Target, the acylphosphatase of Pseudothermotoga lettingae: MQALFIKISGRVHGVGFRYFTYKLANKMKIKGYVRNAEDGSVEIHAEAPEEILVEFLKAVSIGPPMATVISVKYERVAGQNFTSFDIVP

Starting binder, a nanobody (VHH) of 123 residues: QVQLQESGGGLVQAGGSLRLSCTTSGFTSSLKALSWFRQAPGEEREFVGAIRTRGGSTDYADSVKGRFTISRDNAKNTFYLQMNSLKTEDTAVYYCAAQRVPVVGMAKLYEYWGQGTQVTVSS

A model of the two together, with the target as the first chain:
């Protein structure tokens, strides 16, 4: 079990990115959250086994069809023991 | 099908410079990131740096930042690792790698790898 904080930049607001991430994370049994940040990025906290996080990271770096992903940054963070994956403010 | 081949490795004195080349062939239009890794004996492969094919933005490991520069020559389907101010700790086999997503860093992200070229930095 590991945790990543992921910051996605580009044309990523208003394109269904949070809902795409929510559906993907729940299908993959990933816990955490996704939110729109005020700087125009999408921020994700994801808790899962490393192999799952690698596949998740690849998928969110592509994003939904209407998104244009320019940059994906991530770092390992302490787990927070989330029990669900939710869209948050 | 993408193929990568490194060249330019060798023996160099500490403080010196060396430029590695990586030639790409095959379906290279799908590639989103081109990267360098290195591996010293008994260690795991370590990310050195990357250049994105769209926009040309670069990322470097902290251990090489300011000393190494990645550049690209699209006409030759080649990208480079310019290594300056070399240290004995830079001794490793250097690999080029590529992937079809713009996220970089972890070796597990990369689909395509070269065979490696040895760089030896003597004191």
């Amino acid at each position: 079990m590991q945790a990543l904080f992921i910051k996605i930049s580009g044309r990523v607001h208003g394109v269904g990115f949070r809902y795409f991430t929510y559906k993907l994370a729940n299908k993959m049994k990933i816990k955490g959250y996704v939110r729109n940040a005020e700087d125009g990025s999408v921020e994700i906290h994801a808790e899962a086994p490393e192999e799952i996080l690698v596949e998740f990271l690849k998928a969110v770096s592509i994003g939904p069809p209407m998104a244009t992903v320019i940059s994906v940054k991530y770092e390992r963070v302490a787990g927070q023991n989330f029990t669900s994956f939710d869209i948050v403010p | 099908q993408v193929q990568l081949q490194e060249s330019g490795g060798g023996l160099v004195q500490a403080g010196g410079s060396l430029r590695l080349s990586c030639t790409t062939s095959g379906f290279t239009s799908s590639l989103k990131a081109l990267s360098w890794f290195r591996q010293a004996p008994g260690e795991e492969r370590e990310f050195v740096g990357a250049i994105r094919t769209r926009g040309g933005s670069t990322d470097y490991a902290d251990s090489v930042k300011g000393r190494f520069t990645i550049s690209r020559d699209n006409a030759k389907n080649t990208f480079y690792l310019q290594m300056n101010s070399l240290k004995t700790e830079d001794t490793a086999v250097y690999y080029c790698a590529a992937q079809r997503v713009p996220v970089v860093g972890m070796a597990k992200l990369y689909e395509y790898w070269g065979q490696g070229t040895q760089v030896t930095v003597s004191s």

The site spans a target helix, from Glu50 to Ile62, and a neighbouring strand, from Val69 to Arg76. Numbering is sequential along each chain and follows no antibody scheme.

The binder starts out relying mostly on CDR3. Its Val101, Pro102, Lys108 and Leu109 lie against the helix, Val104 and Met106 make backbone hydrogen bonds to target Tyr74, and Val103 touches both helix and strand. Salt bridges join binder Lys108 to target Glu50, and binder Asp59, in CDR2, to target Lys73.

All structures and effects on binding here are a prediction model's assessment of the interface, and none is measured.

## Trial 1: Val101→Leu

Val101→Leu, in CDR3, is predicted to be advantageous. Valine rests against target Lys58 and Ile62, and leucine keeps both while adding target Ser61, so its extra reach probably suits this stretch of helix.

The surroundings shift too. Binder Pro102 picks up target Val69 and Ile70, and binder Arg54 also meets Ile70. In exchange, binder Val103 leaves target Leu57 and Ser61, and the salt bridge from binder Asp59 is lost. Leu101 is carried forward.

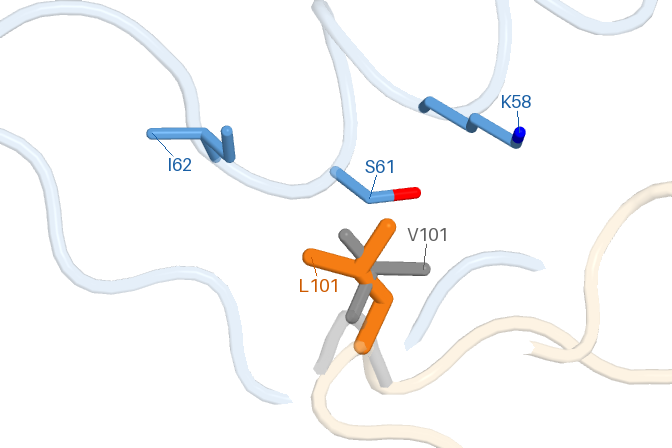
Val101→Leu with target Lys58, Ser61 and Ile62, showing the old side chain in gray, the new one in orange and target residues in blue. In every panel, a dashed line is a polar contact in that particular model; only those that persist from model to model count as bonds in the text.

## Trial 2: Leu101→Gln

With Leu101→Gln, predicted affinity is lower than for the best design so far. Glutamine still reaches target Lys58 and Ser61 but loses Ile62, and binder Pro102 comes off target Ile70. A polar amide is probably a poorer partner for isoleucine than leucine's hydrocarbon tip. Leucine stays.

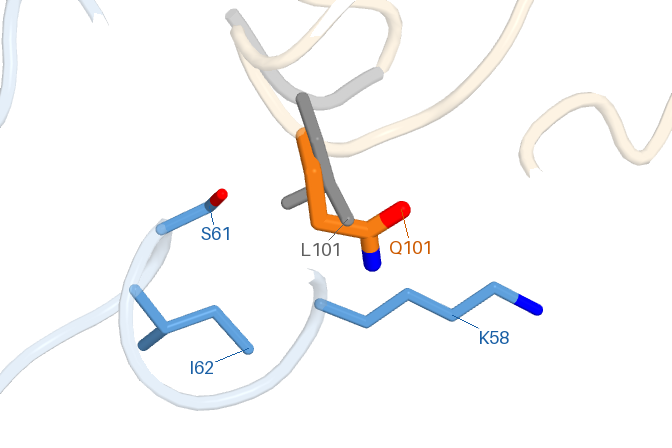
Leu101→Gln beside target Lys58, Ser61 and Ile62.

## Trial 3: Val103→Met

Val103→Met, in CDR3, is predicted to be severely damaging and is dropped. Valine sits against Val72 and Tyr74 of the target strand. The variant has no reliable docked structure, so its contacts are unknown, but a space suited to compact valine may not accept a long, flexible side chain, even a hydrophobic one.

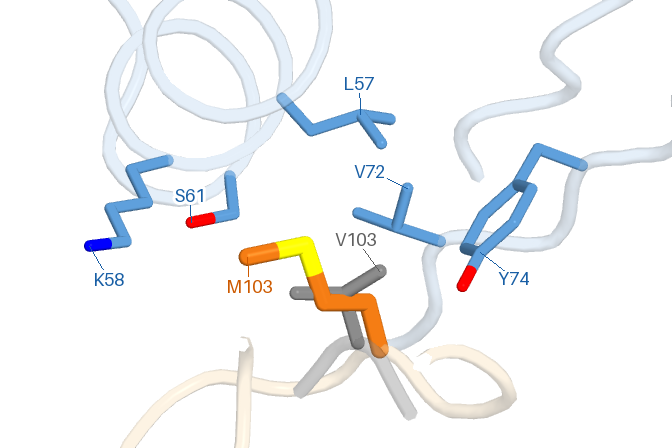
Val103→Met among target Leu57, Ser61, Val72 and Tyr74.

## Trial 4: Val103→Glu and Met106→Ile

Combining Val103→Glu with Met106→Ile sends computed binding down sharply, and neither edit is kept. In the best design so far, both CDR3 residues touch target Tyr74, and binder Met106 also reaches target Val54. The variant cannot be placed with confidence. Burying a carboxylate against target Val72 and Tyr74 would plausibly be costly, though this trial cannot divide the blame.

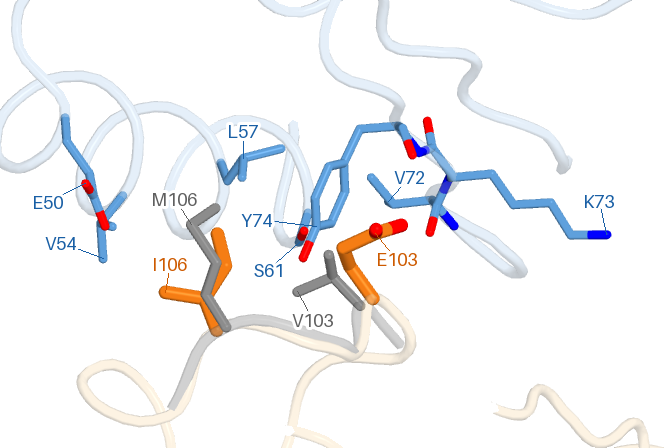
Val103→Glu and Met106→Ile laid onto the earlier design's pose, near target Val54, Val72 and Tyr74.

## Trial 5: Gly105→Tyr and Lys108→Val

The variant carrying Gly105→Tyr and Lys108→Val, both in CDR3, is predicted to bind far worse and is set aside. Glycine only grazes target Tyr74, while the lysine at this stage forms a salt bridge with target Glu51 and leans on target Val54. No dependable pose emerges after the edits. Valine cannot supply the charge, and tyrosine may crowd the loop, so either or both could be responsible.

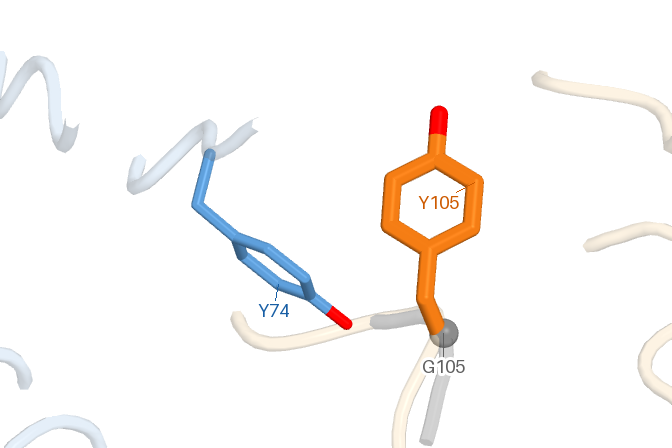
Gly105→Tyr near target Tyr74, with the variant superimposed on the earlier design's pose.

## Trial 6: Leu101→Thr

Leu101→Thr is predicted to destabilize the complex. The shorter, more polar threonine only brushes target Lys58 and Ser61 and misses Ile62. Binder Val103 regains target Ser61, but binder Arg54 and Pro102 both lose target Ile70. As with glutamine, the likely cost is poorer nonpolar packing on the helix, and leucine is retained.

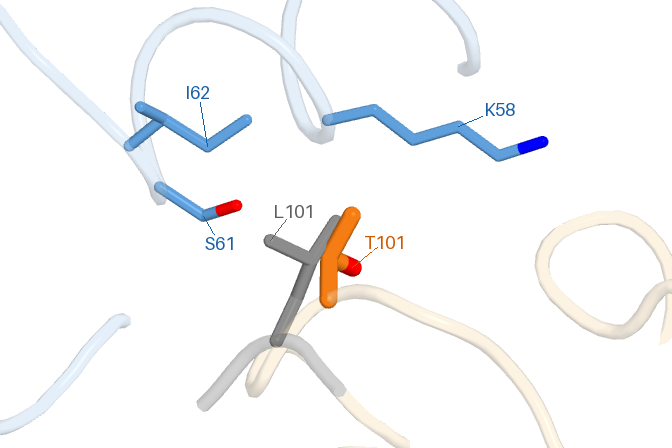
Leu101→Thr with target Lys58, Ser61 and Ile62.

## Trial 7: Pro102→Met and Met106→Trp

Predicted affinity is much lower with Pro102→Met and Met106→Trp, so both are discarded. Proline lies against target Val69 and Ile70 and shares a backbone-to-backbone hydrogen bond with target Val72, while Met106 spans target Val54 and Tyr74. The variant's placement is too uncertain to read. Removing proline may loosen the loop where it meets the strand, and tryptophan may be too bulky, but the effects are not separated.

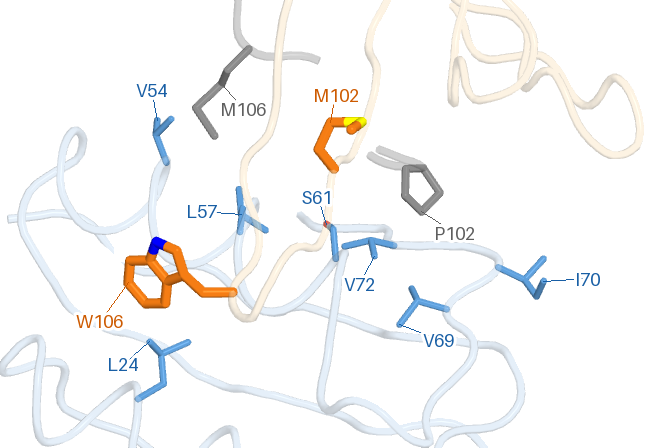
Pro102→Met and Met106→Trp overlaid on the earlier design's pose, with target Val54, Val69, Ile70 and Val72.

## Trial 8: Gly105→Asp

Gly105→Asp is predicted to be highly damaging. Glycine's faint contact with target Tyr74 does not explain so large a loss, and the variant gives no trustworthy pose. The loop may need a backbone shape that glycine adopts easily, or there may be no room for a side chain, especially a charged one. Glycine stays.

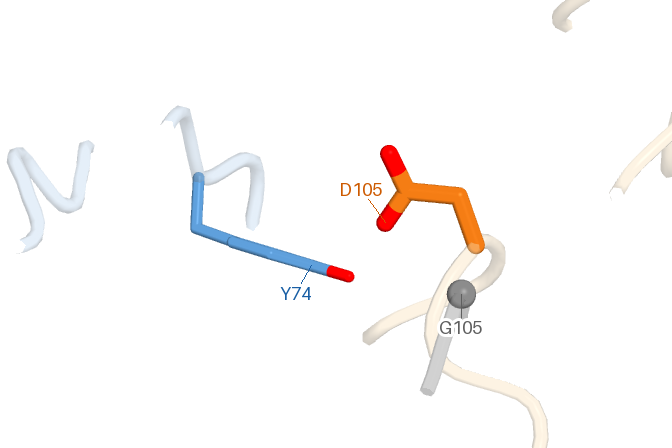
Gly105→Asp next to target Tyr74.

## Trial 9: Val104→Thr

Val104→Thr, in CDR3, is predicted to be tolerated, with essentially no change. Both residues make the same backbone hydrogen bond to target Tyr74. An interaction through the main chain is presumably indifferent to swapping a methyl for a hydroxyl. With nothing gained, the best design so far keeps valine.

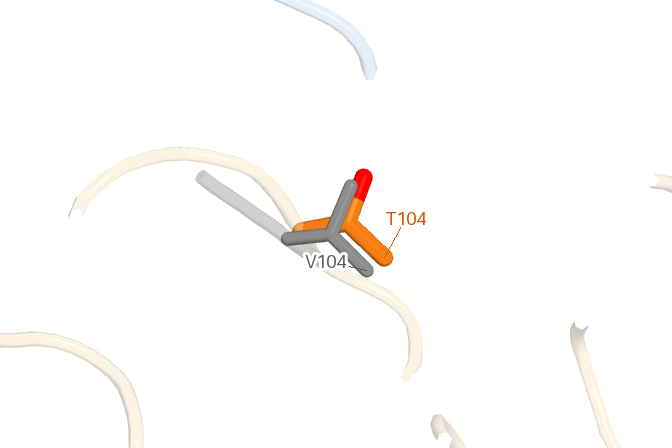
Val104→Thr, with no target residue close enough to be drawn.

## Trial 10: Pro102→His and Val103→Gln

Together, Pro102→His and Val103→Gln are predicted to destabilize the complex greatly, and neither is adopted. The original pair covers target Val69, Ile70, Val72 and Tyr74, and the new pair yields no convincing complex. Larger, polar side chains probably suit this mostly nonpolar surface poorly, although the share of each edit is unknown.

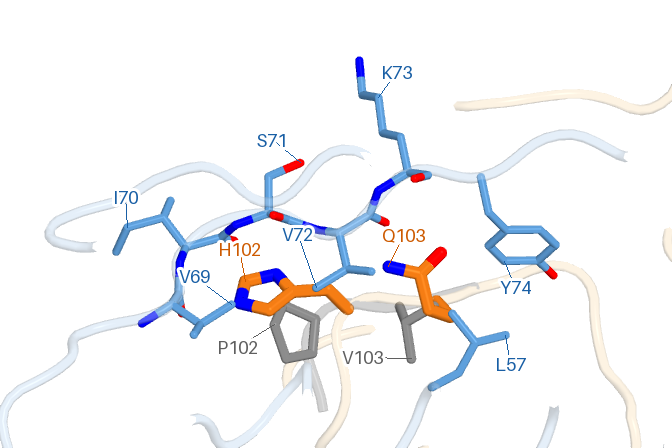
Pro102→His and Val103→Gln laid onto the earlier design's pose, along target Val69 to Tyr74.

## Trial 11: Gly55→Asp

Computed binding goes up with Gly55→Asp, in CDR2. Neither residue holds a steady contact with the target, so the contacts do not explain the gain. Aspartate might restrain the loop or offset the charge of binder Arg52 and Arg54, but that is conjecture. Asp55 joins Leu101 in the best design so far.

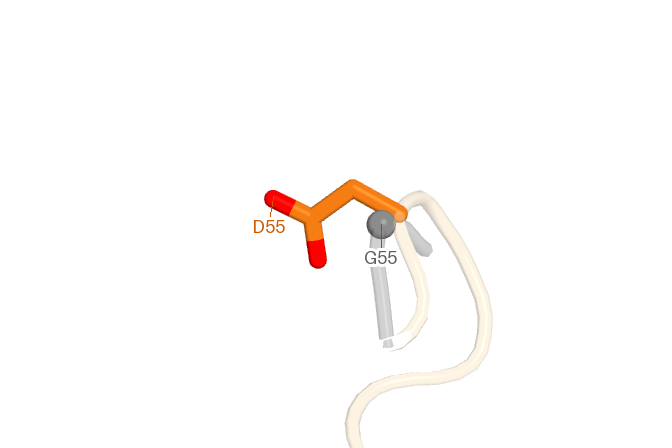
Gly55→Asp, with no target residue near enough to show.

## Trial 12: Met106→Ile

With Met106→Ile alone, the nanobody is predicted to bind worse. Isoleucine still touches target Val54 and Tyr74, and binder Leu109 gains a contact with that valine, but the backbone hydrogen bond from position 106 to target Tyr74 disappears. Branching close to the main chain may fit here less comfortably than flexible methionine, which is kept.

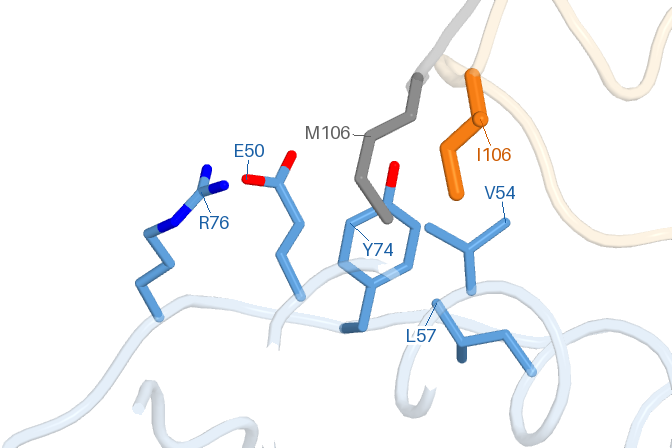
Met106→Ile among target Val54, Leu57 and Tyr74.

## Trial 13: Leu109→Trp

Leu109→Trp, in CDR3, lowers predicted affinity and is not carried forward. Leucine touches target Lys58, whereas tryptophan also covers target Val54 and Leu57. CDR2 gains contacts as well, binder Arg52 with target Ser71 and Val72, and binder Asp55 with target Ile70.

However, binder Met106 loses both its packing and its hydrogen bond with target Tyr74. The large ring seems to displace interactions worth more than the ones it adds.

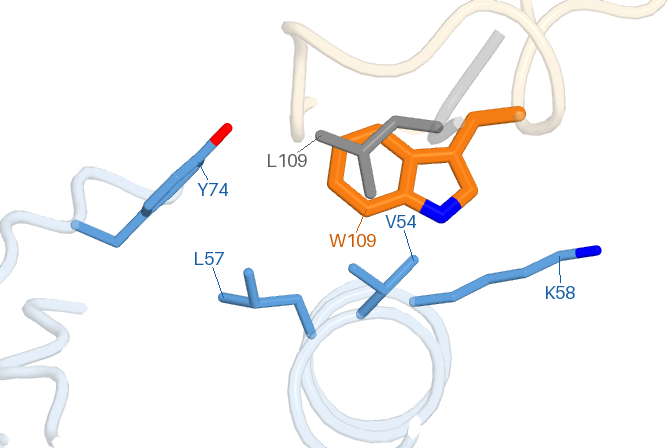
Leu109→Trp with target Val54, Leu57, Lys58 and Tyr74.

## Trial 14: Leu101→Asp

Computed binding falls steeply with Leu101→Asp, and leucine remains. Its contacts with target Lys58, Ser61 and Ile62 give way to a complex that cannot be modelled confidently. A nearby lysine might seem to invite an acid, but the substitutions here suggest that the position needs nonpolar packing, probably on the lysine's hydrocarbon stem and on target Ile62.

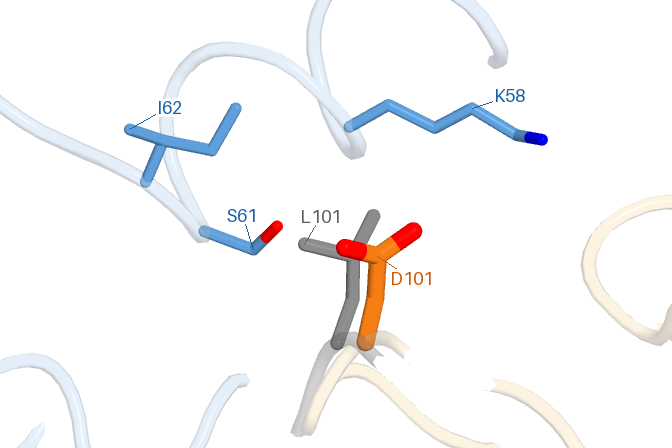
Leu101→Asp beside target Lys58, Ser61 and Ile62.

## Trial 15: Arg54→Ile and Met106→Ile

Pairing Arg54→Ile in CDR2 with Met106→Ile is predicted to be damaging, and the pair is dropped. Binder position 54 touches target Ile70 with either side chain. Binder Ile106 stays against target Tyr74 but loses the hydrogen bond and the contact with target Val54, which binder Leu109 picks up. Since Met106→Ile is unfavorable alone, it could account for this result.

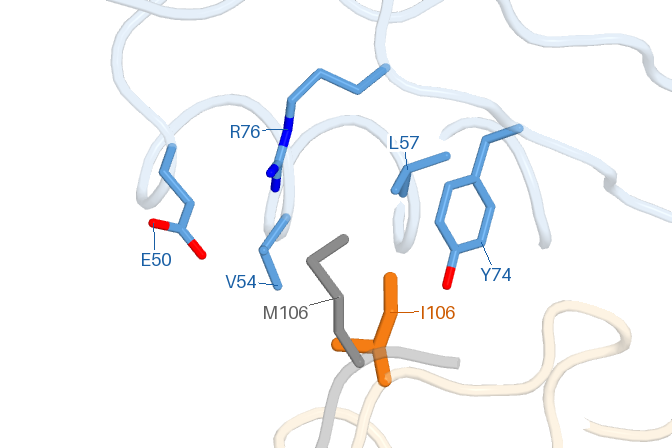
Met106→Ile near target Val54, Tyr74 and Arg76.

## Trial 16: Lys108→Glu

The charge reversal Lys108→Glu is predicted to bind far worse. Lysine forms a salt bridge with target Glu51, rests against target Glu51 and Val54, and makes a backbone hydrogen bond to target Lys58. Glutamate loses all of these and puts a negative charge near target Glu50. Attraction most likely turns into repulsion at this acidic end of the helix, and lysine is retained.

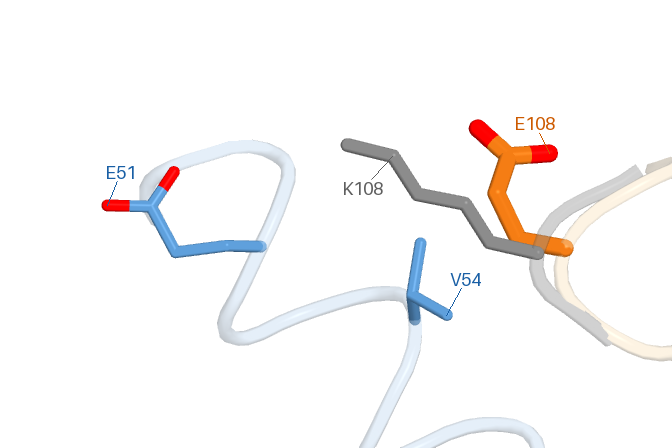
Lys108→Glu with target Glu51 and Val54.

## Trial 17: Gly105→Asp and Leu109→Asp

Gly105→Asp plus Leu109→Asp is predicted to be strongly destabilizing, and both are rejected. Beforehand, glycine skims target Tyr74 and leucine lies on target Lys58. Afterwards there is no credible pose. Gly105→Asp causes a large predicted loss unaided, so little can be learned about aspartate at position 109.

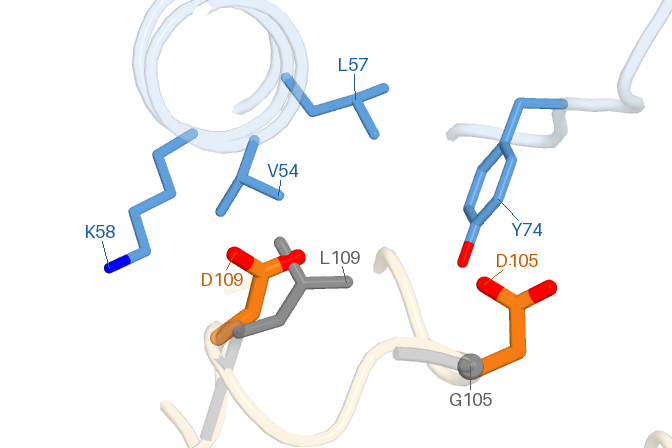
Gly105→Asp and Leu109→Asp superimposed on the earlier design's pose, with target Val54, Leu57, Lys58 and Tyr74.

## Trial 18: Arg52→Ser and Arg54→Ile

Arg52→Ser and Arg54→Ile, both in CDR2, are together predicted to stabilize the complex. Binder Arg52 sits near the similarly charged target Lys73, whereas serine makes no lasting contact. Binder Ile54 keeps the contact with target Ile70 using a fully nonpolar side chain. Relief of repulsion and a better hydrophobic match are both plausible, and neither edit is tested alone. Both enter the best design so far.

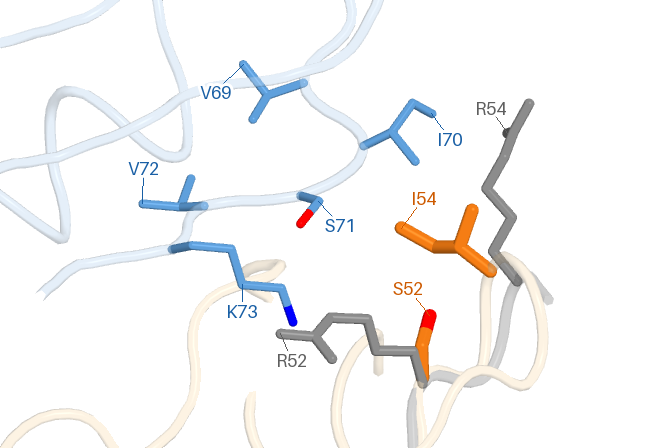
Arg52→Ser and Arg54→Ile along target Val69 to Lys73.

## Trial 19: Met106→Ile

On this updated background, Met106→Ile makes computed binding go down. Isoleucine touches target Val54 and Tyr74 but again lacks the backbone hydrogen bond. Binder Leu109 also trades target Leu57 and Tyr74 for Val54. The repeated loss of that bond suggests that the side chain's shape governs how the backbone meets the strand. Methionine stays.

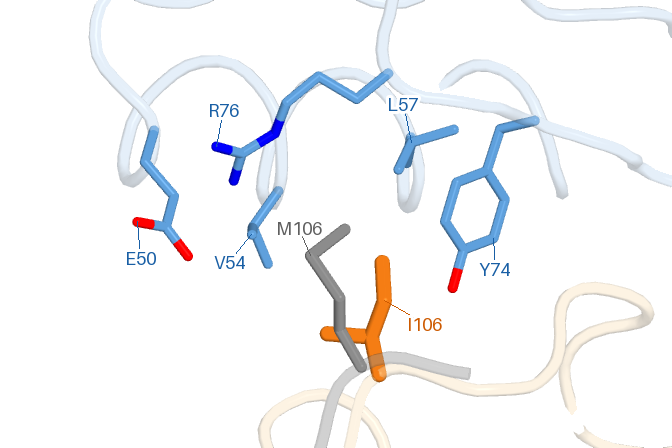
Met106→Ile with target Val54, Leu57 and Tyr74.

## The final design

The best design overall: QVQLQESGGGLVQAGGSLRLSCTTSGFTSSLKALSWFRQAPGEEREFVGAISTIDGSTDYADSVKGRFTISRDNAKNTFYLQMNSLKTEDTAVYYCAAQRLPVVGMAKLYEYWGQGTQVTVSS

It carries Arg52→Ser, Arg54→Ile, Gly55→Asp and Val101→Leu. It is predicted to bind far better than the starting nanobody, and its interface is modelled with confidence.

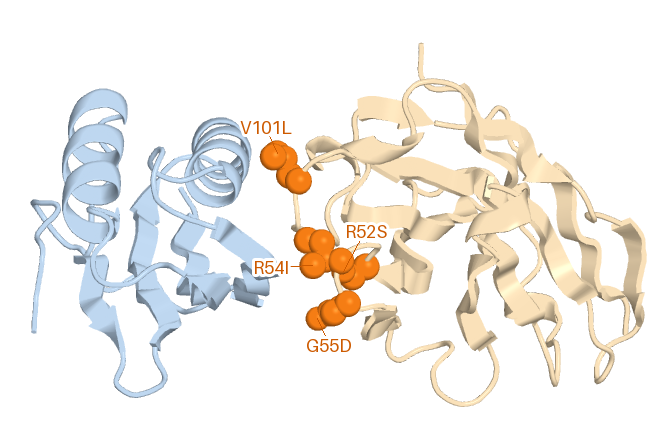
The whole final complex, with the target in pale blue, the binder in pale orange and side chains that differ from the start as orange spheres.

## What this target wants

The predictions favor a largely nonpolar CDR3 that covers the helix and hydrogen bonds to the strand through its backbone. Leucine is the best of the residues tried at binder position 101, reaching target Lys58, Ser61 and Ile62. Binder Pro102 and the compact Val103 cover the strand, unbranched Met106 links target Val54 and Tyr74, and Leu109 lies on target Leu57, Lys58 and Tyr74. Glycine is favored at binder position 105, while 104 accepts valine or threonine.

Around that core, the predictions favor a positive charge at binder position 108, where lysine ends up pairing with target Glu50 and Glu51. They also favor a less positive CDR2, with Ser52, Asp55 and an Ile54 that rests on target Ile70.

The binder changes to avoid are polar residues at 101, methionine at 103, aspartate at 105, isoleucine at 106, tryptophan at 109 and an acid at 108. Extra contacts appear to be a poor trade when they cost the hold of binder Met106 on target Tyr74.